The target is a bacterial YgjP-like metallopeptidase domain-containing protein: MAEQQQKSDFKKRVRYWAEKLEVKVVWLGVRPMRNKWASCSTNGHLNFNTELLELDRDLWDYVIVHELLHFFVPNHGKLWKSLMRAHLGDYEKMEERVLKKGRERGRPDFRHRQGHRLP

The starting design is a 76-residue minibinder: SEEEEGEDGEPEEEDEDAGLSPAQRRARFRAAERRKYRMMEELGLSEEDLAEFRRNMRSKRAMYVAGKMPLPFVVN

Co-folded model of the target and the binder:
């Protein structure tokens, strides 16, 4: 599939989730990023790594929902996990697959932020 | 260059907050917050989860009302 079409499809999926989660996205970009799949600024600027376009589409949902929830959930605590499960079900398997893809791309230890937020 | 923003990004919404008074911003935020709270109730989230959401929203409300950030969610 051509990269331009994949970017279009991905952005449509972002808009779908933003609407479903009732999150206002001010700026949306898809561009190369080094050690991140995505980022969100306090100004509502949302950016996703072009490498995501190569992933299975259910993994797109994991990364998108992960980032959009930070508009109103600041950490990966219980509320974040509750919302991830409510929207994606067994999101932890998707997370494992995304982490594996990161390792396959030469980034085996990009930081396990997951544990730092939970007591 | 790896980290160029702008060329692959685009604005997604017009600024619906232009010209709003602090009181109007507060009302907008409260309406949107109530809608999201109801959504979470319908999803079956616990009272603890709902309380955490309310705590998270207090700081964001202050910043939005002061014009220091955009509305983080849709009013509808």
């Amino acid at each position: 599939m051509a990269e331009q079409q994949q970017k279009s499809d991905f952005k449509k999926r972002v808009r779908y989730w933003a609407e479903k989660l009732e999150v206002k996205v001010v700026w949306l970009g898809v561009r190369p990023m080094r050690n991140k799949w995505a980022s969100c600024s306090t100004n509502g600027h949302l950016n996703f790594n072009t490498e995501l376009l190569e992933l299975d589409r259910d993994l797109w949902d994991y990364v998108i929902v992960h980032e959009l929830l930070h508009f109103f959930v600041p950490n990966h605590g219980k509320l974040w996990k509750s919302l991830m499960r409510a929207h994606l079900g067994d999101y932890e398997k998707m997370e494992e697959r995304v982490l594996k893809k990161g390792r396959e791309r030469g980034r085996p230890d990009f930081r396990h932020r997951q544990g730092h937020r939970l007591p | 260059s790896e980290e160029e923003e702008g060329e692959d990004g685009e604005p997604e919404e017009e600024d619906e907050d232009a010209g709003l008074s602090p009181a109007q911003r507060r009302a907008r935020f409260r309406a949107a917050e109530r809608r999201k709270y109801r959504m979470m109730e319908e999803l079956g989230l616990s009272e603890e989860d709902l309380a955490e959401f309310r705590r998270n929203m207090r700081s964001k409300r202050a910043m939005y009302v002061a014009g220091k950030m955009p509305l983080p969610f849709v009013v509808n």

The site has two parts. The binder's acidic N-terminal stretch runs along the target strand around W27 and L28, within reach of the target's basic K11 and R15. Two binder helices cover the target surface formed by F72, K78, L79 and L83, while the binder's C-terminal loop pairs with the target backbone at E22 and K24.

Nothing here was assayed: all structures and all effects on binding are a model's predictions. Each trial edits the best design so far, and its edits carry forward only if it improves on that design.

## Trial 1

Judged against the starting design, E4I+P11D+D49Q confers greatly diminished predicted binding. Binder D49 forms a salt bridge with target K78 and rests on L79; neutral glutamine keeps only the hydrogen bond to target S82. D11 still meets target W27, but its neighbours E10 and E12 lose contacts along the strand, so either region could be responsible.

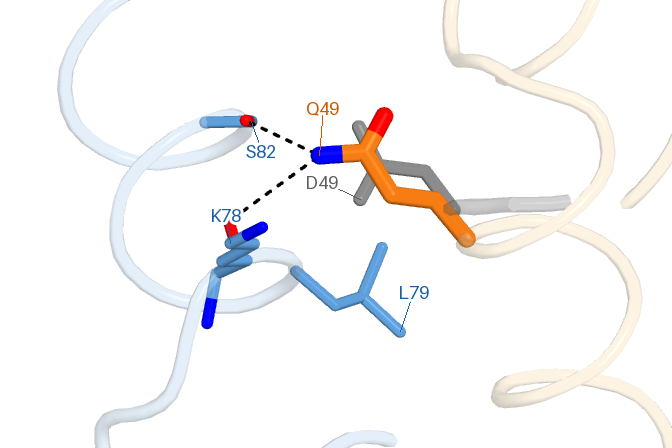
D49Q beside target K78, L79 and S82, with the old side chain gray, the new one orange and target residues blue. Here and below, any dashes link polar atoms that lie close in one sampled model; some don't hold up in repeat predictions, and the text doesn't count them.

## Trial 2

The binder carrying E2I+D49W+L71D shows a large loss of predicted affinity. The edits remove the acids that pair with target R34 and K78, and put a charge near target K24. The model cannot place this binder reliably, so there are no new contacts to interpret.

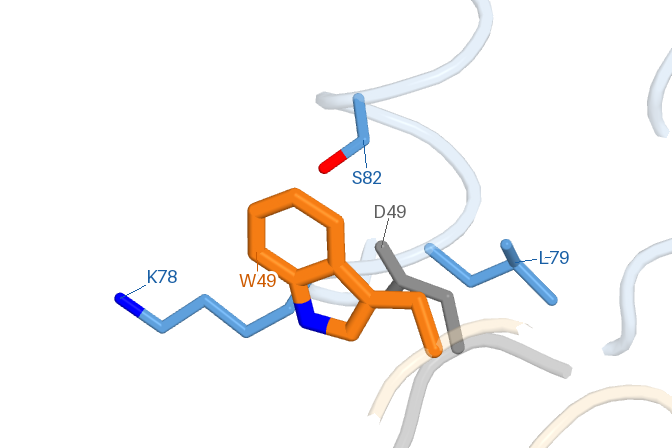
D49W with target K78, L79 and S82.

## Trial 3

The E13I+L43M+F73S form is predicted to perform worse than the best design so far. I13 still lies against target K24 but cannot form a salt bridge, while M43 keeps leucine's contacts with target A86 and H87. Alongside the change to a small serine at 73, binder P72 loses its backbone bond to target K24 and binder K60 leaves target F71 and F72.

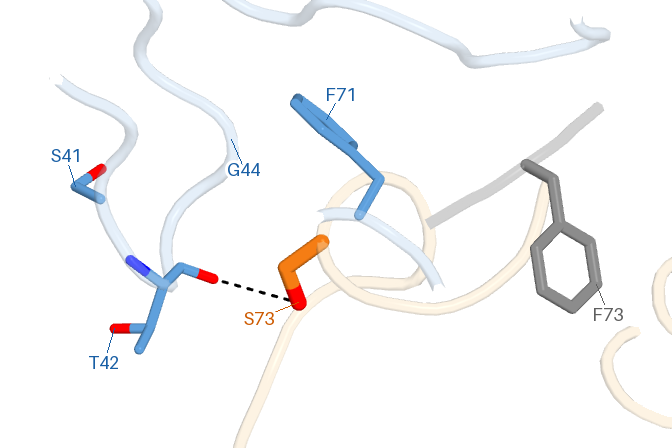
F73S near target T42, G44 and F71, with the old binder laid onto the new pose.

## Trial 4

E10P+D17E+F73L: predicted binding deteriorates. Binder E10 makes salt bridges with target K11 and R15 and a backbone hydrogen bond with L28. Proline, with neither a charge nor a backbone NH, loses all of these and is the likeliest cause. L73 gains contact with target F72, and position 17 stays off the interface.

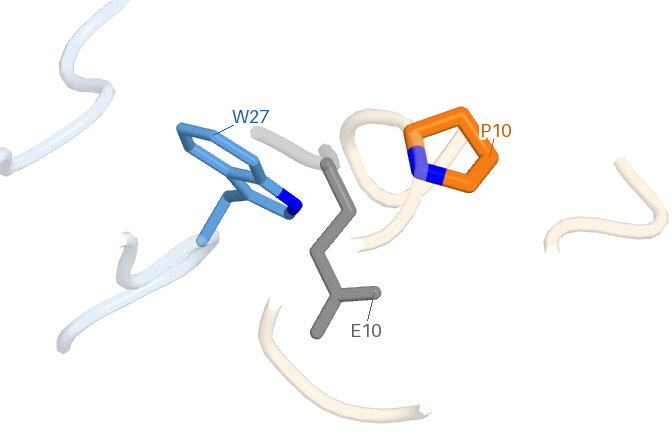
E10P and target W27, with the old binder laid onto the new pose.

## Trial 5

With P72L, predicted binding improves. Leucine keeps the backbone hydrogen bond to target K24 and also reaches target N43, G44 and F71. This lone edit accounts for the gain, probably because a longer nonpolar side chain covers a patch that proline leaves open. It is carried forward.

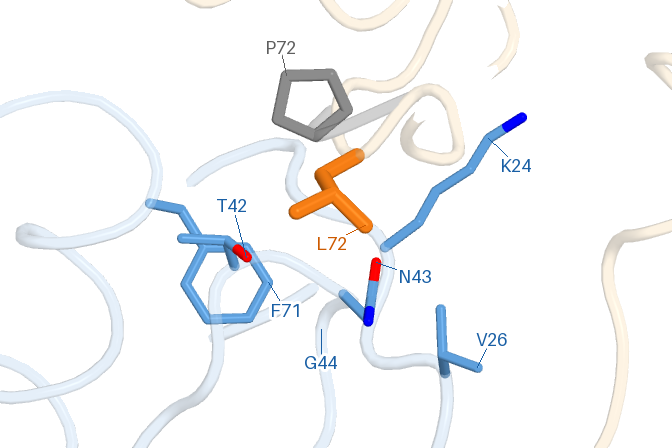
P72L among target K24, N43, G44 and F71.

## Trial 6

Here is what M40L+S59R+L72P does in the model: it lowers affinity. The restored proline holds target K24 and F71 but gives up N43 and G44, in line with trial 5. L40 may add to the cost, since it only grazes target L83, where methionine sits snugly. R59 merely brushes target P74.

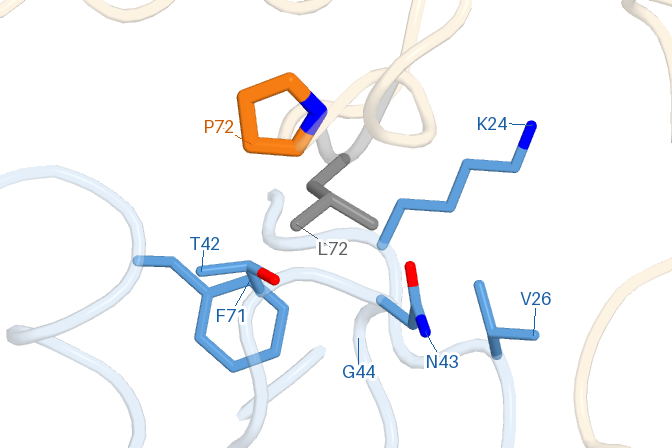
L72P among target K24, N43, G44 and F71.

## Trial 7

Judged against the best design so far, E4Y+E16L+E48L confers diminished predicted binding. Binder E16 pairs with target K24 and E48 lies along target K78, and neither leucine holds any contact. Removing acids beside lysines plausibly costs attraction, which Y4, skimming target W27 and L28, does little to replace.

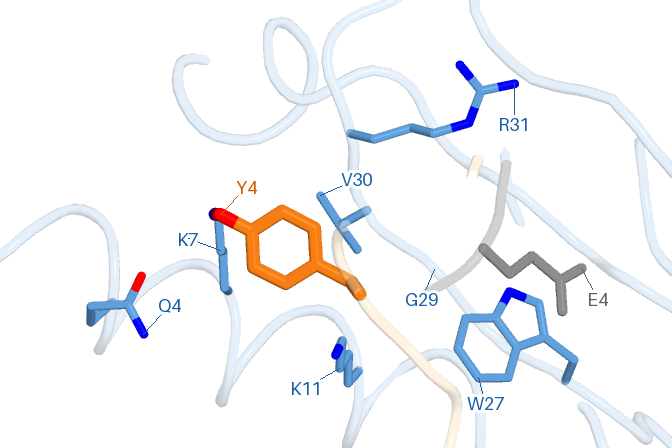
E4Y near target W27, G29 and R31, with the old binder laid onto the new pose.

## Trial 8

The binder carrying E2D+F53G+L72N shows a steep loss of predicted affinity. Glycine removes the binder ring that meets target F72, and may also loosen the second helix. Polar N72 touches target F71 but loses K24, N43 and G44, and binder residues 73 and 74 now bond to the backbone of target F71. D2 makes only glancing contacts.

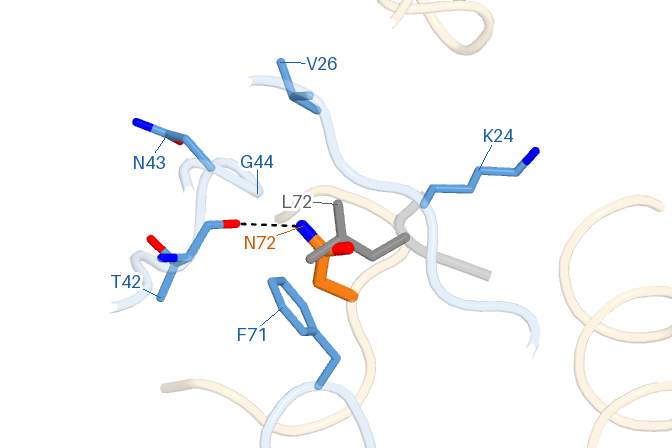
L72N with target K24, N43, G44 and F71.

## Trial 9

The S46Y+L72Q+V74Q form is predicted to perform far worse. Both glutamines lose their backbone hydrogen bonds, Q72 to target K24 and Q74 to target E22. This suggests that the C-terminal loop needs nonpolar side chains to stay seated. Y46 also gives up serine's hydrogen bond to target K78.

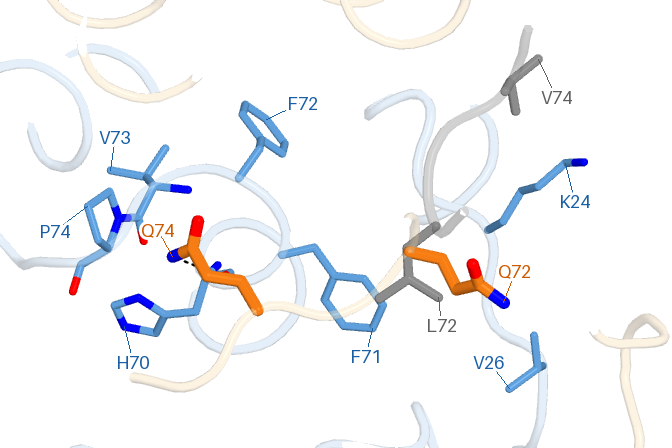
L72Q and V74Q with target K24, V26, H70 and F71.

## Trial 10

P11R+E12L+K60L: predicted binding improves over the best design so far. In that design, binder P11 and E12 only skim target V26. Now R11 lies against target W27, while L12 nestles among target R15, V25 and L28 and bonds to the backbone of V26. L60 trades a hydrogen bond to the backbone of target F71 for nonpolar contact with F72, L118 and P119.

Better burial in both parts of the site probably explains the gain, although no edit can be singled out. Binder L72 loses touch with target N43. All three edits are carried forward.

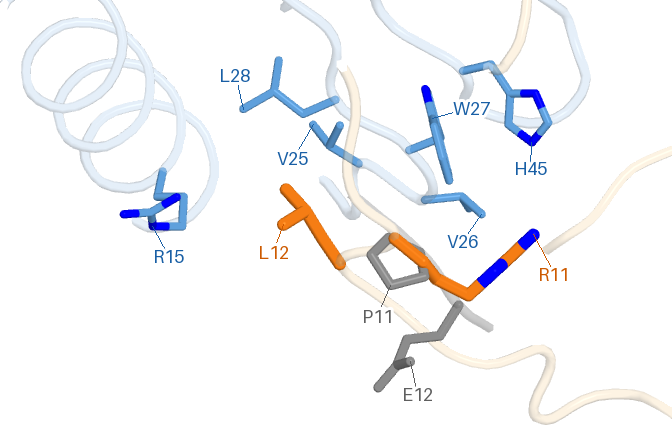
E12L and P11R with target R15, V25, W27 and L28, the old binder laid onto the new pose.

## Trial 11

With E10D+E16R+L71A, predicted binding weakens. D10 keeps glutamate's contacts with target K11, R15 and L28, and position 71 remains marginal. The clearest change is at 16, where arginine replaces a salt bridge to target K24 with a like charge that makes no lasting contact.

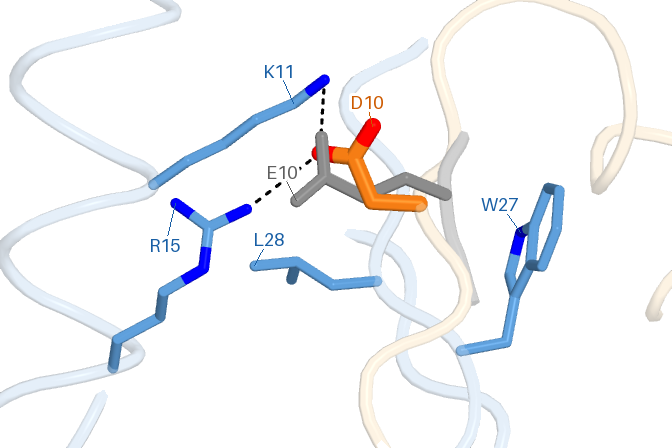
E10D with target K11, R15 and L28.

## Trial 12

Here is what E10D+L43A+M63L does to predicted affinity: it lowers it. This time the shorter D10 reaches target K11 but not R15. Alanine at 43 loses target H87 and scarcely meets A86, and L63 loses methionine's contact with target P119. Each side chain has less reach, and the cost may be shared.

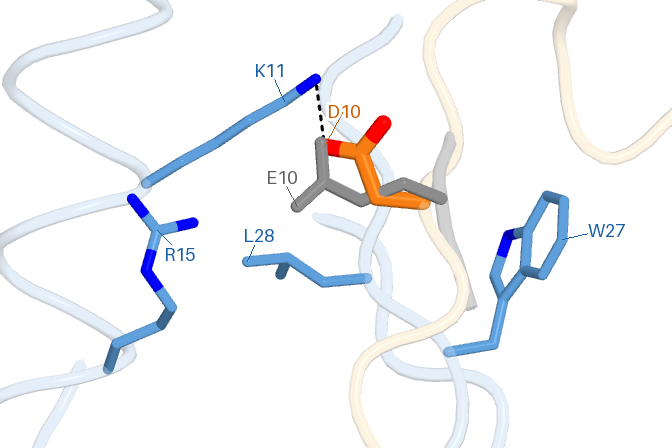
E10D beside target K11, R15, W27 and L28.

## Trial 13

Judged against the best design so far, G6H+E48G+F53M confers essentially no change in predicted binding, and is not kept. M53 covers target F72 and adds L79, so a large nonpolar side chain seems able to stand in for the ring. H6 gains target R31 while G48 lets go of target K78; gains and losses may cancel.

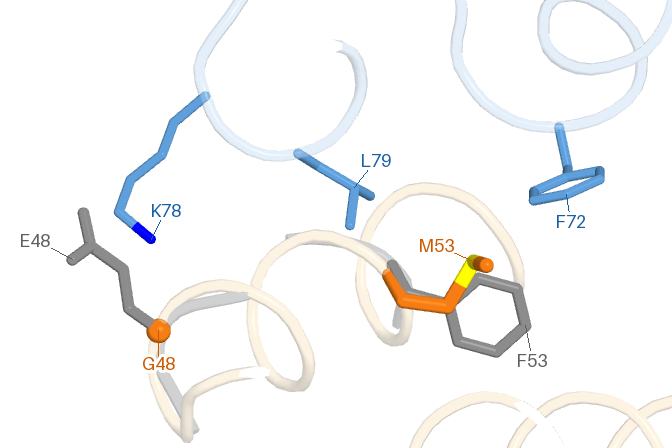
F53M and E48G with target F72, K78 and L79.

## Trial 14

The binder carrying E4T+L43M+F73L shows no real change in predicted affinity. L73 meets target F72 as phenylalanine does, M43 keeps target H87 though not A86, and T4 just brushes target W27. That these nonpolar swaps are tolerated suggests the other edits drive the losses in trials 3 and 4.

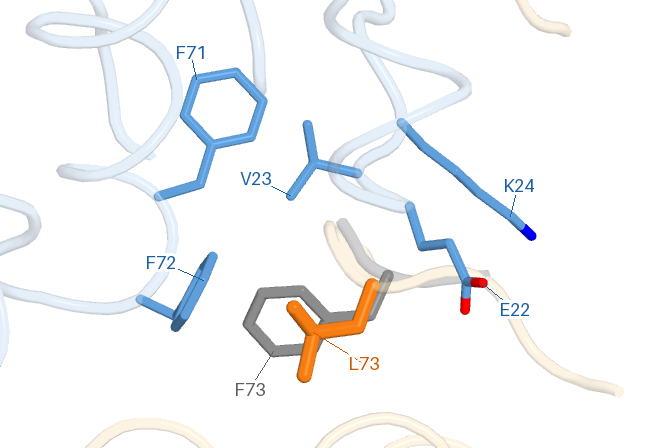
F73L with target E22, K24, F71 and F72.

## Trial 15

The E2R+E16G+V74W form is predicted to perform worse. W74 keeps valine's backbone bond and side-chain contact with target E22 without adding any, and position 2 stays clear of the target. G16 loses the salt bridge to target K24, the feature this trial shares with trials 7 and 11, though always alongside other edits.

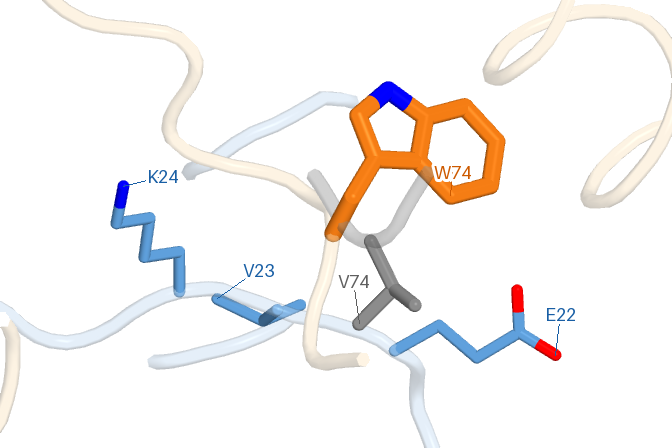
V74W with target E22, V23 and K24.

## Trial 16

E13P+E52D+F53S: predicted binding deteriorates. Proline at 13 loses target K24 and V26, including the backbone bond, as might be expected where chains pair edge to edge. Small, polar S53 no longer reaches target F72. The shorter D52 still touches target L79 but drops the hydrogen bond to its backbone.

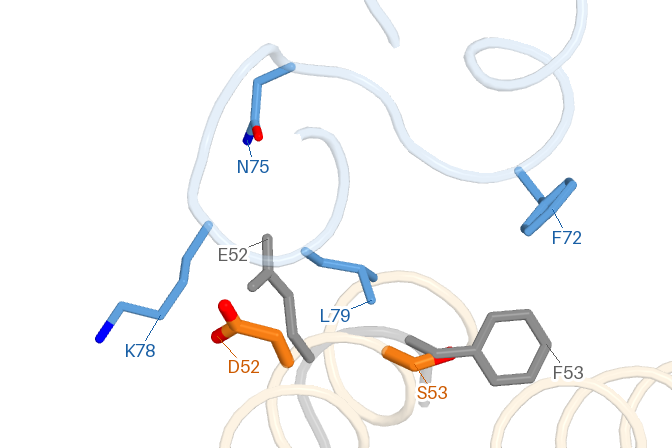
E52D and F53S with target F72, K78 and L79.

## Trial 17

With E13V, predicted binding holds steady, and the edit is not kept. Valine stays against target V26 but loses the backbone bond there and the contact with target K24. These contacts therefore appear dispensable, and the loss in trial 16 may owe more to proline's rigidity or to the accompanying edits.

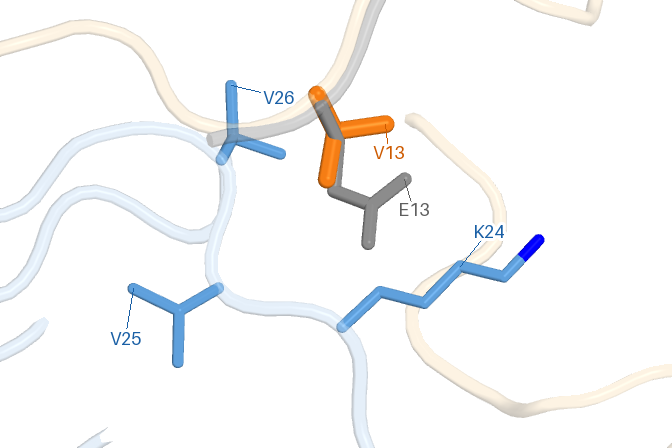
E13V with target K24, V25 and V26.

## Trial 18

Here is what G9M+L72Q+F73M does in the model: it lowers affinity sharply. As in trial 9, Q72 moves to target V26 and abandons K24, G44 and F71. M73 switches from target F72 to F71, M9 meets target W27, and the binder's pose shifts. Glutamine at 72 is the leading suspect, though it is never tested alone.

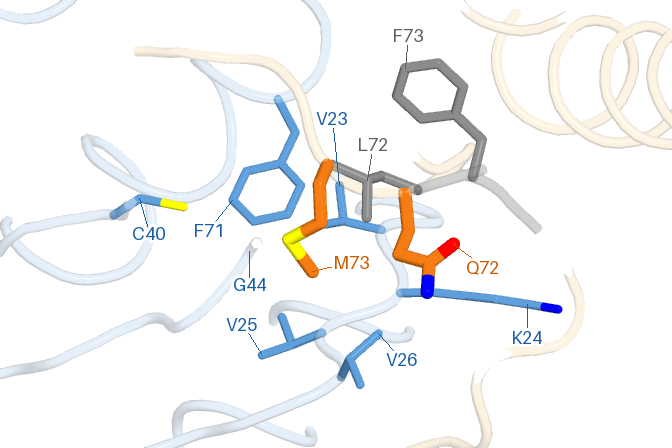
L72Q and F73M with target K24, V26, G44 and F71.

## Trial 19

Judged against the best design so far, G6S confers no appreciable change in predicted binding. Glycine has no stable contact and serine only brushes target W27, as fits a loop position at the margin of the site. The edit is not kept.

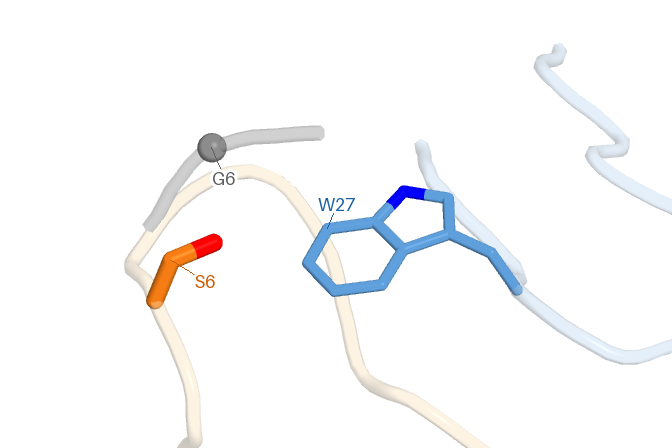
G6S and target W27, with the old binder laid onto the new pose.

## What the predictions favor

The best design overall comes from trial 10 and carries P11R+E12L+K60L+P72L. It is predicted to bind better than the start, and its interface is modelled with confidence: SEEEEGEDGERLEEDEDAGLSPAQRRARFRAAERRKYRMMEELGLSEEDLAEFRRNMRSLRAMYVAGKMPLLFVVN

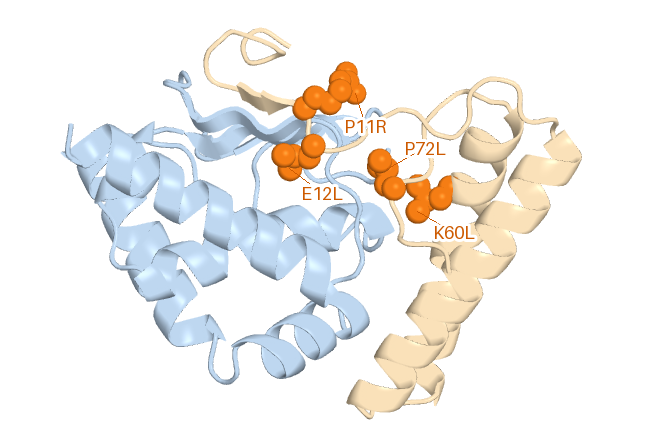
The whole final complex, with the target pale blue, the binder pale orange and side chains that differ from the start as orange spheres.

The best-supported preference is leucine at binder position 72, covering target G44 and F71 while its backbone bonds to K24. It is the only edit that improves predicted binding in isolation, and every variant with asparagine or glutamine there fares far worse. Binder V74 holds the same loop against target E22.

Along the target strand, the predictions favor backbone pairing with V26 and L28, glutamate at binder 10 for target K11 and R15, and R11 and L12 against target W27 and V25. The evidence for that pair is shared with binder L60.

Around target F72, they favor large nonpolar side chains: phenylalanine or methionine at binder 53, leucine at 60, and phenylalanine or leucine at 73. Binder M40, leucine or methionine at 43, and M63 extend the cover to target L83, H87 and P119. Acids at binder 16 and 49 suit target K24 and K78, although both inferences rest on combined edits.

The changes to avoid, on these predictions, are polar side chains at binder 72, proline at 10 or 13, small residues at 43 or 53, and removal of the acids at 10, 16 and 49. Binder positions 6 and 13 have some latitude, accepting serine and valine respectively with no predicted gain or loss.